The target was PhnF, a putative transcriptional regulator from Pseudomonadota: MMTARRSNTANSLTPEKRNGALMWQQIANTLGTEIRDRNFSATGKLPGESELAERFGVKRHTLRQAVAALQVQGLVRVEPGRGTFVQNDLLNYPLSRRTRYGDNLRAQGLQPGKQLLTAMEIPAPEHVAEQLKIQSGAAVLMIQTLDEADDQPIGLATSYYPAARFNGLLERLGDGSQISDILRHFGVADFVRAKSCITTQMPSEETARLLKQSVLRPLLCVENLDVDMNGVPVKYGETLFCGDRVQLAVTSGENS

The starting design was a 126-residue nanobody: QVQLVESGGGLVQAGGSLRLSCAASGRTRRFVLMGWFRQAQGKEREFVATIIFSIDSTYYTNSVKGRFTISRDDATNTVYLQMNSLKPEDTAIYYCAAAAYFLVWRPGDEDSYRYWGQGTQVTVSS

Modelled complex:
Amino acid sequence: MMTARRSNTANSLTPEKRNGALMWQQIANTLGTEIRDRNFSATGKLPGESELAERFGVKRHTLRQAVAALQVQGLVRVEPGRGTFVQNDLLNYPLSRRTRYGDNLRAQGLQPGKQLLTAMEIPAPEHVAEQLKIQSGAAVLMIQTLDEADDQPIGLATSYYPAARFNGLLERLGDGSQISDILRHFGVADFVRAKSCITTQMPSEETARLLKQSVLRPLLCVENLDVDMNGVPVKYGETLFCGDRVQLAVTSGENS
Amino acid sequence: QVQLVESGGGLVQAGGSLRLSCAASGRTRRFVLMGWFRQAQGKEREFVATIIFSIDSTYYTNSVKGRFTISRDDATNTVYLQMNSLKPEDTAIYYCAAAAYFLVWRPGDEDSYRYWGQGTQVTVSS
């Protein structure tokens, strides 16, 4: 009695065994490749620890070391009681002369959100006054928001507007008006981004908590200067983007 | 409820230094800023210094710039005022003040500060 075979059923690969200090690293590398190849895209989650430990033929401690390494790399996020989520779908954020937060997110099929954290009139910090080309200590309107995509924090934005030009802006913001509509009221029908400067920084504990990310993951810091059609500064801003959720994109030439 | 407790006041000779501390207790909501005011005998209370937590920006009255430094310690929820090169005219009761929320704020506007400490005496002798 002969039975025809169609194909090998692929078994889970047993990782190459070496000194105990290298097993978790090989597991992390294997899972990292599978994440980049989108092998978990249907669920957005890794299998449970027991399942992965069985697959790789290791104790749970060794698997947890591998998952911790993936989390440090920004490839996964562990949510206690809910599982290990894959972080390979970065939000694309174009840097262009006419970048608009809400429009960019909607074009990607995401629901934009902003949570107002702070809004106040203050004497301008020295670097803000320099950027806005106003006198040191002149009043500015400072607005800080937690920026969201589909209710997930992606950035912490701080914006400064010259108070002399935009007197009354904070009151209008409190009534629910959109910033672009408010600026139009002040005679700024259009504006463009004159420059963007990008750096990195590590989050404070407070910033990491607000962004729901690890203090061990870096932020992308984007400083922006927006000008009106006469080249006069309208807004200086700084956004701290979650580096494991956002990528910044520049297209050569005139951008959208 | 929320209480601000100042400490570190005292008597010091001109040219000396003091460090004032302000600890917040009874935490019901996060403060957005904390600062210091002072009141000399027979005078109105005046602004000294404030720090805005979200941007770590500091503001000083002109008479203390370069001599006083406001700072904070997130681990202990404490704001400090380091006072160097003290002068007899710095003699006053020093008050800690804080705000948890407001729409419009200016450093010297007392009405913007909802929470006040009891004050600590600083006396600078000749």
């Amino acid at each position: 009695m002969m039975t025809a075979r169609r194909s090998n059923t692929a078994n889970s690969l047993t990782p190459e065994k070496r000194n105990g200090a290298l097993m978790w690293q090989q597991i992390a590398n294997t899972l990292g490749t599978e994440i980049r190849d989108r092998n978990f895209s249907a669920t957005g989650k890794l299998p449970g620890e027991s399942e992965l430990a069985e697959r790789f033929g290791v104790k749970r401690h060794t698997l947890r070391q591998a998952v911790a390494a993936l989390q440090v790399q920004g490839l996964v996020r562990v949510e206690p009681g809910r599982g290990t989520f894959v972080q390979n779908d970065l939000l694309n954020y174009p840097l262009s002369r006419r970048t608009r937060y809400g429009d960019n997110l909607r074009a990607q099929g995401l629901q934009p959100g902003k949570q107002l954290l702070t809004a106040m009139e203050i004497p301008a910090p020295e670097h803000v006054a320099e950027q806005l080309k106003i006198q040191s200590g002149a009043a500015v309107l400072m607005i800080q928001t937690l920026d969201e995509a589909d209710d997930q924090p992606i950035g912490l934005a701080t914006s400064y507007y010259p108070a002399a030009r935009f007197n009354g802006l904070l009151e209008r913001l409190g009534d629910g008006s959109q910033i672009s509509d408010i600026l139009r009221h002040f005679g700024v029908a259009d504006f463009v981004r004159a420059k963007s400067c990008i750096t990195t920084q590590m989050p404070s504990e407070e910033t990491a908590r607000l962004l729901k990310q690890s203090v061990l993951r870096p932020l992308l810091c984007v400083e922006n200067l927006d000008v009106d059609m006469n080249g006069v500064p309208v807004k200086y801003g700084e956004t701290l983007f979650c580096g494991d959720r956002v990528q910044l994109a520049v297209t050569s030439g005139e951008n959208s | 409820q929320v209480q601000l407790v100042e400490s570190g006041g005292g008597l010091v000779q001109a040219g000396g230094s003091l460090r004032l501390s302000c600890a917040a207790s009874g935490r019901t909501r996060r403060f957005v800023l904390m600062g210091w005011f002072r009141q000399a005998q027979g005078k109105e209370r005046e602004f000294v210094a404030t720090i805005i937590f979200s941007i770590d920006s500091t503001y000083y009255t002109n008479s203390v710039k370069g001599r006083f430094t406001i700072s904070r310690d997130d681990a202990t929820n404490t704001v400090y005022l380091q006072m160097n090169s003290l002068k007899p005219e710095d003699t006053a009761i020093y008050y800690c003040a804080a705000a948890a929320y407001f729409l419009v704020w200016r450093p010297g506007d007392e009405d913007s500060y909802r929470y006040w400490g009891q004050g600590t005496q600083v006396t600078v002798s000749s």

The site centred on a target strand running from L117 to P123, with P125 in the loop beyond. Nearby lay strand residues M142 and Q144 and helical residues including L170, L173, E206 and R209. All structures and changes in binding described here came from computation, not experiment. Numbering is sequential along each chain and follows no antibody scheme.

At the start, the binder's V32, I52 and W105 gathered around target M120, while its Y59 and P107 lay against target P123. Salt bridges joined binder R30 to target E206 and binder R106 to target E121.

## Candidate 1: positions 59 and 102

The binder mutations were Y to D at position 59, in CDR2, and F to L at position 102, in CDR3. Y59 had packed on target P123 and hydrogen-bonded to its backbone, while F102 only grazed target A119. The pair was predicted to bind worse, and no reliable pose emerged. Aspartate lacks tyrosine's reach and ring, which may have mattered, but the two effects could not be separated.

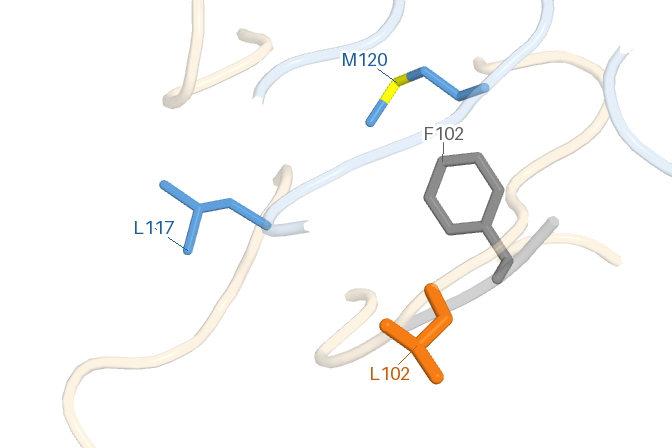
F to L at position 102, overlaid on the earlier pose near target L117 and M120, with the old side chain gray, the new one orange and target residues blue. Each close-up shows one of several predicted models, with close polar atoms joined by dashes; the description keeps to bonds found in a majority of the models.

## Candidate 2: positions 55 and 103

This candidate combined I to M at position 55, in CDR2, with L to Y at position 103, in CDR3. I55 had brushed target I122, P125, M142, T158 and Y160, and L103 had lightly touched target A119, M120 and L170. The change was expected to hurt. The modelled placement was uncertain, and such faint original contacts did not explain the result.

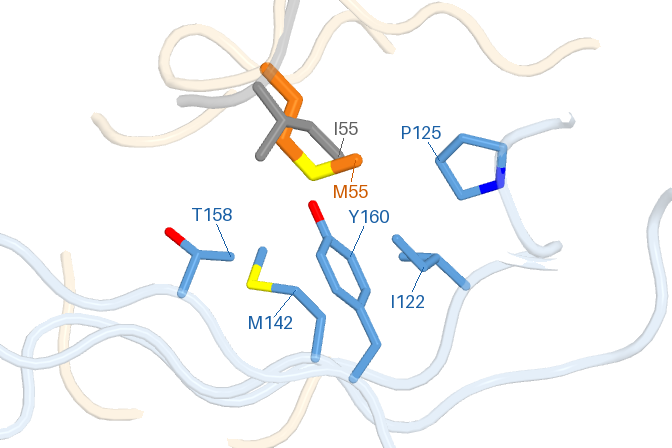
I to M at position 55, with target I122, P125, M142, T158 and Y160.

## Candidate 3: position 104

The lone mutation was V to A at position 104, where the binder's valine had just reached target E171. Predicted binding stayed about the same, and the starting design remained the running best. Alanine grazed target A119 instead, suggesting that valine's two extra methyl groups had contributed little.

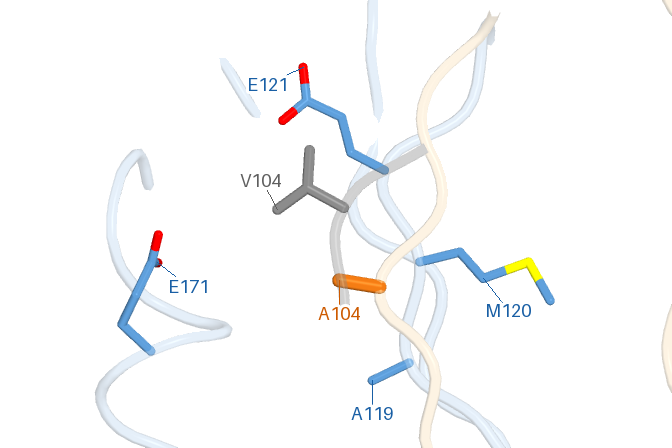
V to A at position 104, with target A119, M120, E121 and E171.

## Candidate 4: positions 59 and 103

Y to W at position 59 came with L to H at position 103. These replaced the tyrosine bound to target P123 and the leucine skimming target A119, M120 and L170. The candidate was predicted to bind worse and had no dependable pose. Tryptophan lacks tyrosine's hydroxyl, and histidine brings polarity to nonpolar surroundings, so either could have been responsible.

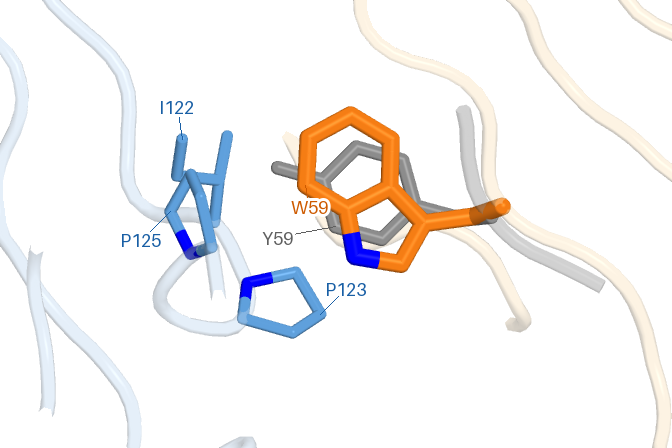
Y to W at position 59, with target I122, P123 and P125.

## Candidate 5: positions 52 and 102

Next came I to M at position 52, in CDR2, and F to S at position 102. I52 had rested on target M120 and I122, whereas F102 had little contact beyond a touch on target A119. Together the mutations were expected to hurt, and the complex could not be modelled with confidence. A flexible methionine may have fitted less snugly than branched isoleucine, though serine's part was unknown.

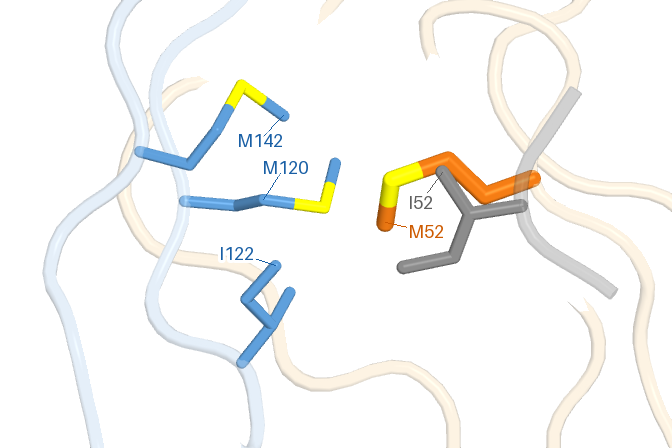
I to M at position 52, with target M120, I122 and M142.

## Candidate 6: positions 57 and 59

Both mutations fell in CDR2: S to N at position 57 and Y to P at position 59. S57 had sat at the edge of target P125, and Y59 against target P123. Binding was predicted to be worse, with no trustworthy pose. Proline removed the ring and hydroxyl and might have distorted the binder's backbone, although asparagine could also have contributed.

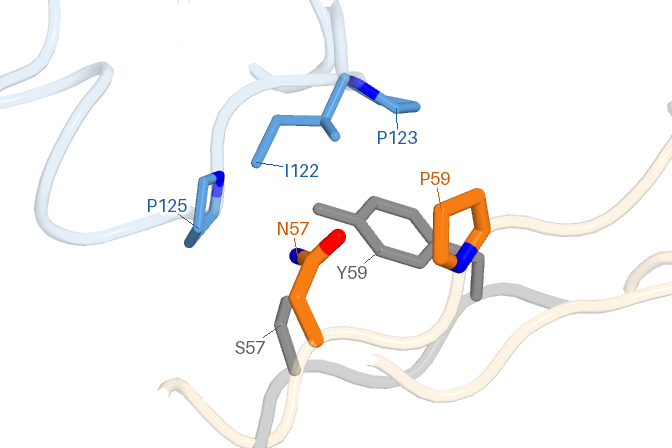
Y to P at position 59 and S to N at position 57, with target I122, P123 and P125.

## Candidate 7: position 59

Y to A at position 59 removed the side chain that packed on and hydrogen-bonded to target P123. This alone was expected to hurt. The pose was again uncertain, but the loss could now be assigned to one position. Aromatic rings stack well on proline, and tyrosine's hydroxyl can also bond to a backbone carbonyl. Needing both would fit the results for all four replacements tried here.

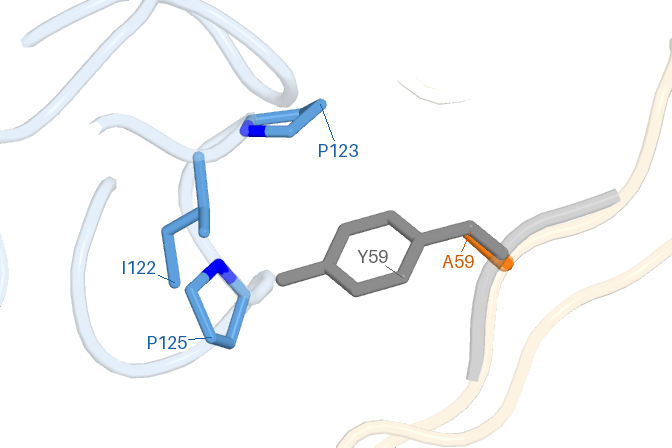
Y to A at position 59, overlaid on the earlier pose with target I122, P123 and P125.

## Candidate 8: position 54

The mutation was S to P at position 54, in CDR2, where serine had been in marginal contact with target M142 and Q144. The variant was predicted to bind worse and found no convincing placement. Proline restricts the backbone and donates no hydrogen bonds, so it may have disturbed the loop.

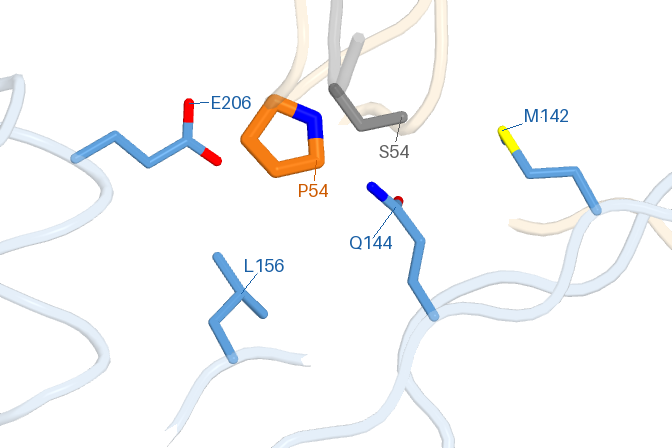
S to P at position 54, with target M142, Q144, L156 and E206.

## Candidate 9: positions 105 and 106

In CDR3, W to Y at position 105 was paired with R to K at position 106. W105 had covered target M120 and I122, and R106 had both packed on and formed a salt bridge with target E121. The pair was predicted to bind better and became the running best.

Y105 made a backbone-to-backbone hydrogen bond with target E121, while K106 kept the packing without the salt bridge. Binder P107 shifted from target P123 to I122. The smaller side chains may have let the loop settle against the strand, though neither mutation was tested alone.

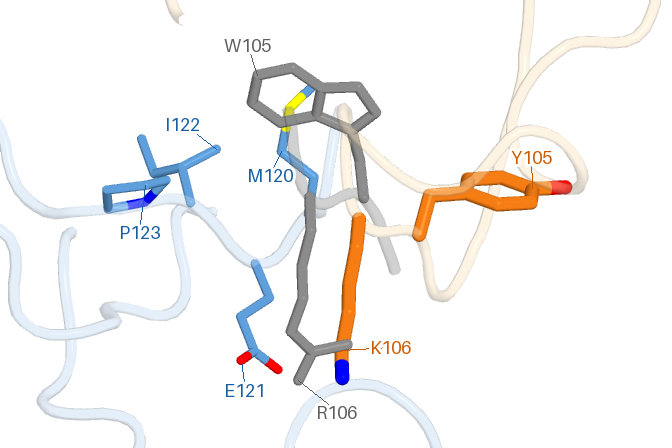
W to Y at position 105 and R to K at position 106, with target M120, E121, I122 and P123.

## Candidate 10: position 57

S to E at position 57 replaced a serine that scarcely reached target P125. It was expected to help greatly and was carried into the running best.

E57 packed on target P125, and three hydrogen bonds appeared elsewhere: binder S54 to target Q144, binder Y101 to target E206, and the backbone of binder Y105 to that of target A119. Glutamate formed no salt bridge, so its longer reach may have steadied the whole pose.

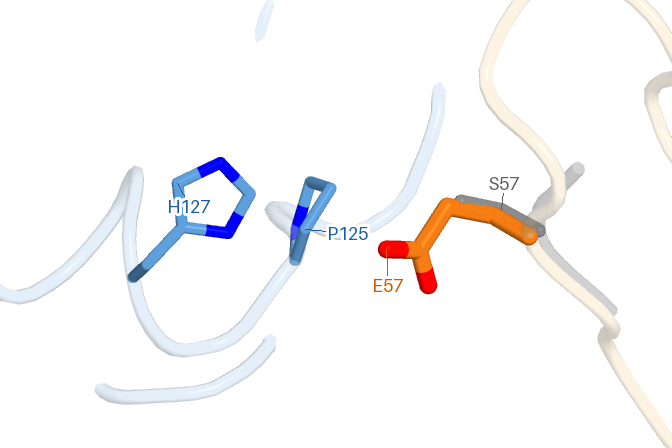
S to E at position 57, with target P125 and H127.

## Candidate 11: position 33

In CDR1, L to F at position 33 enlarged a residue that had only skimmed target M120. The result was predicted to bind worse than the running best. F33 did pack on target M120, but binder V32 lost its contact there, and binder Y101 lost both its packing on target L117 and its hydrogen bond to target E206. The ring probably crowded its neighbours.

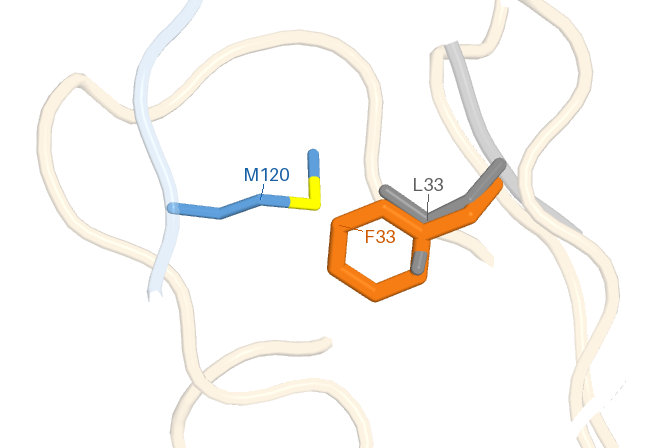
L to F at position 33, with target M120.

## Candidate 12: position 101

Y to V at position 101, in CDR3, replaced a ring that lay on target L117 and hydrogen-bonded to target E206. Little change in binding was predicted, and the running best kept its tyrosine. Valine made no lasting target contact, and the hydrogen bonds from binder S54 to target Q144 and binder Y105 to target A119 also vanished. The contacts did not explain why this cost so little.

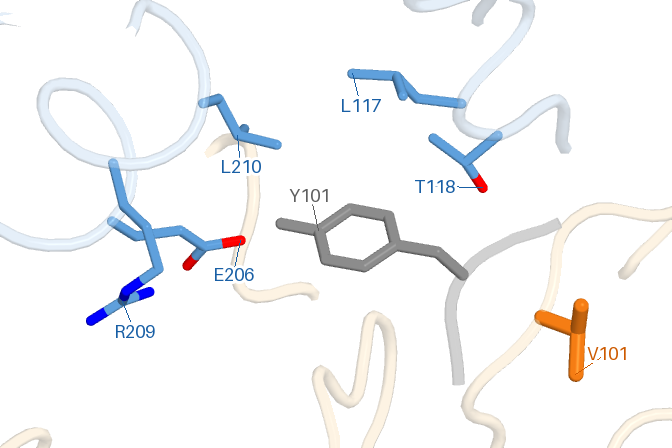
Y to V at position 101, with target L117, T118, E206, R209 and L210.

## Candidate 13: positions 102 and 104

This candidate joined F to G at position 102 with V to I at position 104. In the running best, F102 had a backbone-to-backbone hydrogen bond with target L117, and V104 packed on target L170. The pair was predicted to bind far better, and both mutations were kept.

G102 retained the bond to target L117 and added one from its backbone to target T118. I104 paired with the backbone of target A119 and packed on target M120, which binder V32 and Y105 no longer packed against. Binder I55, L103 and Y105 gained packing on target M142, A119 and L170, respectively. Glycine's flexibility and isoleucine's extra carbon plausibly let CDR3 run along the strand like an added edge of the sheet, but their shares were unresolved.

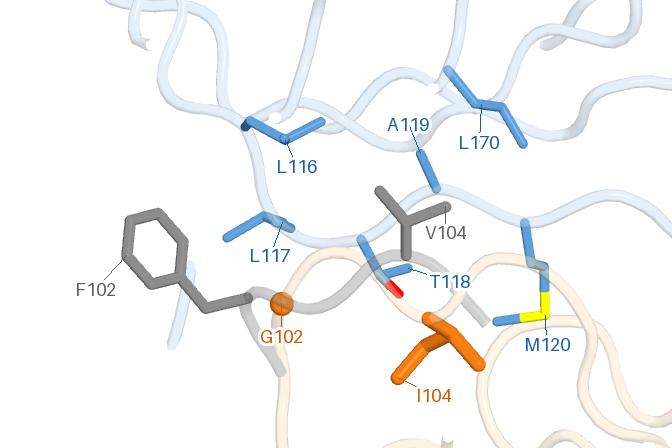
F to G at position 102 and V to I at position 104, with target L116, L117, T118, A119, M120 and L170.

## Candidate 14: positions 101 and 107

Y to F at position 101 accompanied P to I at position 107. Y101 had packed on target L117 and E206 and hydrogen-bonded to the latter, while P107 had lain on target M120 and I122. These mutations were expected to hurt, and neither was retained.

F101 held only target L117, I107 held only target I122, and binder Y105 lost its backbone bond to target E121. Since valine had been tolerated at position 101, losing proline's rigidity was the likelier cause, though that comparison involved an earlier design.

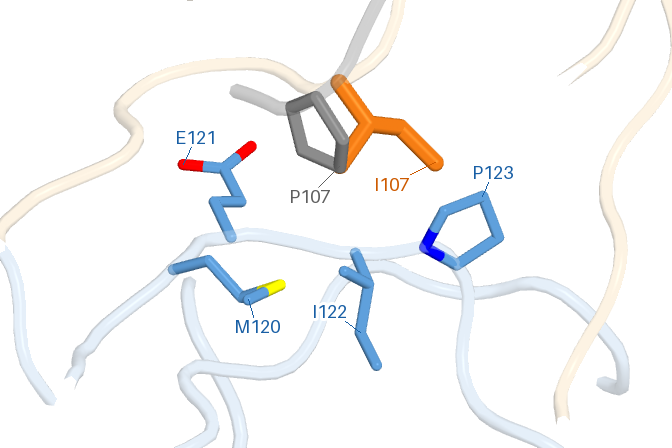
P to I at position 107, with target M120, E121, I122 and P123.

## The resulting design

The best design overall was candidate 13: QVQLVESGGGLVQAGGSLRLSCAASGRTRRFVLMGWFRQAQGKEREFVATIIFSIDETYYTNSVKGRFTISRDDATNTVYLQMNSLKPEDTAIYYCAAAAYGLIYKPGDEDSYRYWGQGTQVTVSS

It carried E57, G102, I104, Y105 and K106, had a confidently modelled interface, and was predicted to bind far better than the start.

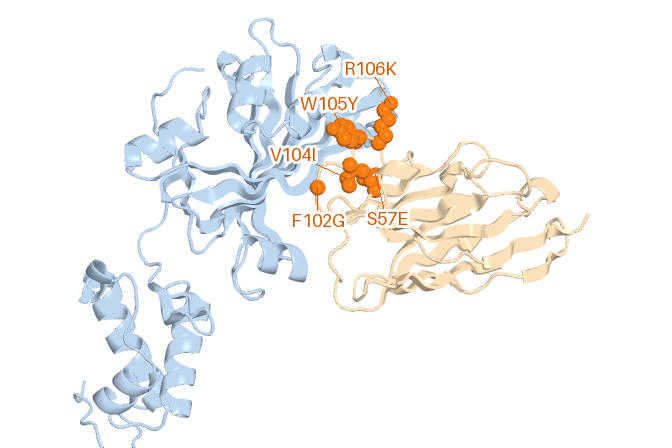
The final complex, with the target pale blue, the binder pale orange and side chains that differ from the start as orange spheres.

## What the target wants

The predictions favored a CDR3 whose backbone bonded along target L117 to E121, through binder positions 102, 104 and 105. Glycine at 102 with isoleucine at 104 suited this arrangement, as did tyrosine at 105 with lysine at 106, even without the salt bridge. Nonpolar binder residues I52, I104 and P107 covered target M120, while L103 and Y105 met target L170.

In CDR2, the predictions favored tyrosine at 59 against target P123, glutamate at 57 against target P125, and serine over proline at 54 beside target Q144. Binder R30 and Y101 engaged target E206, although Y101 appeared dispensable when replaced alone. The changes to avoid were replacing Y59, placing proline at 54, putting a bulky ring at 33 and, less certainly, giving up proline at 107.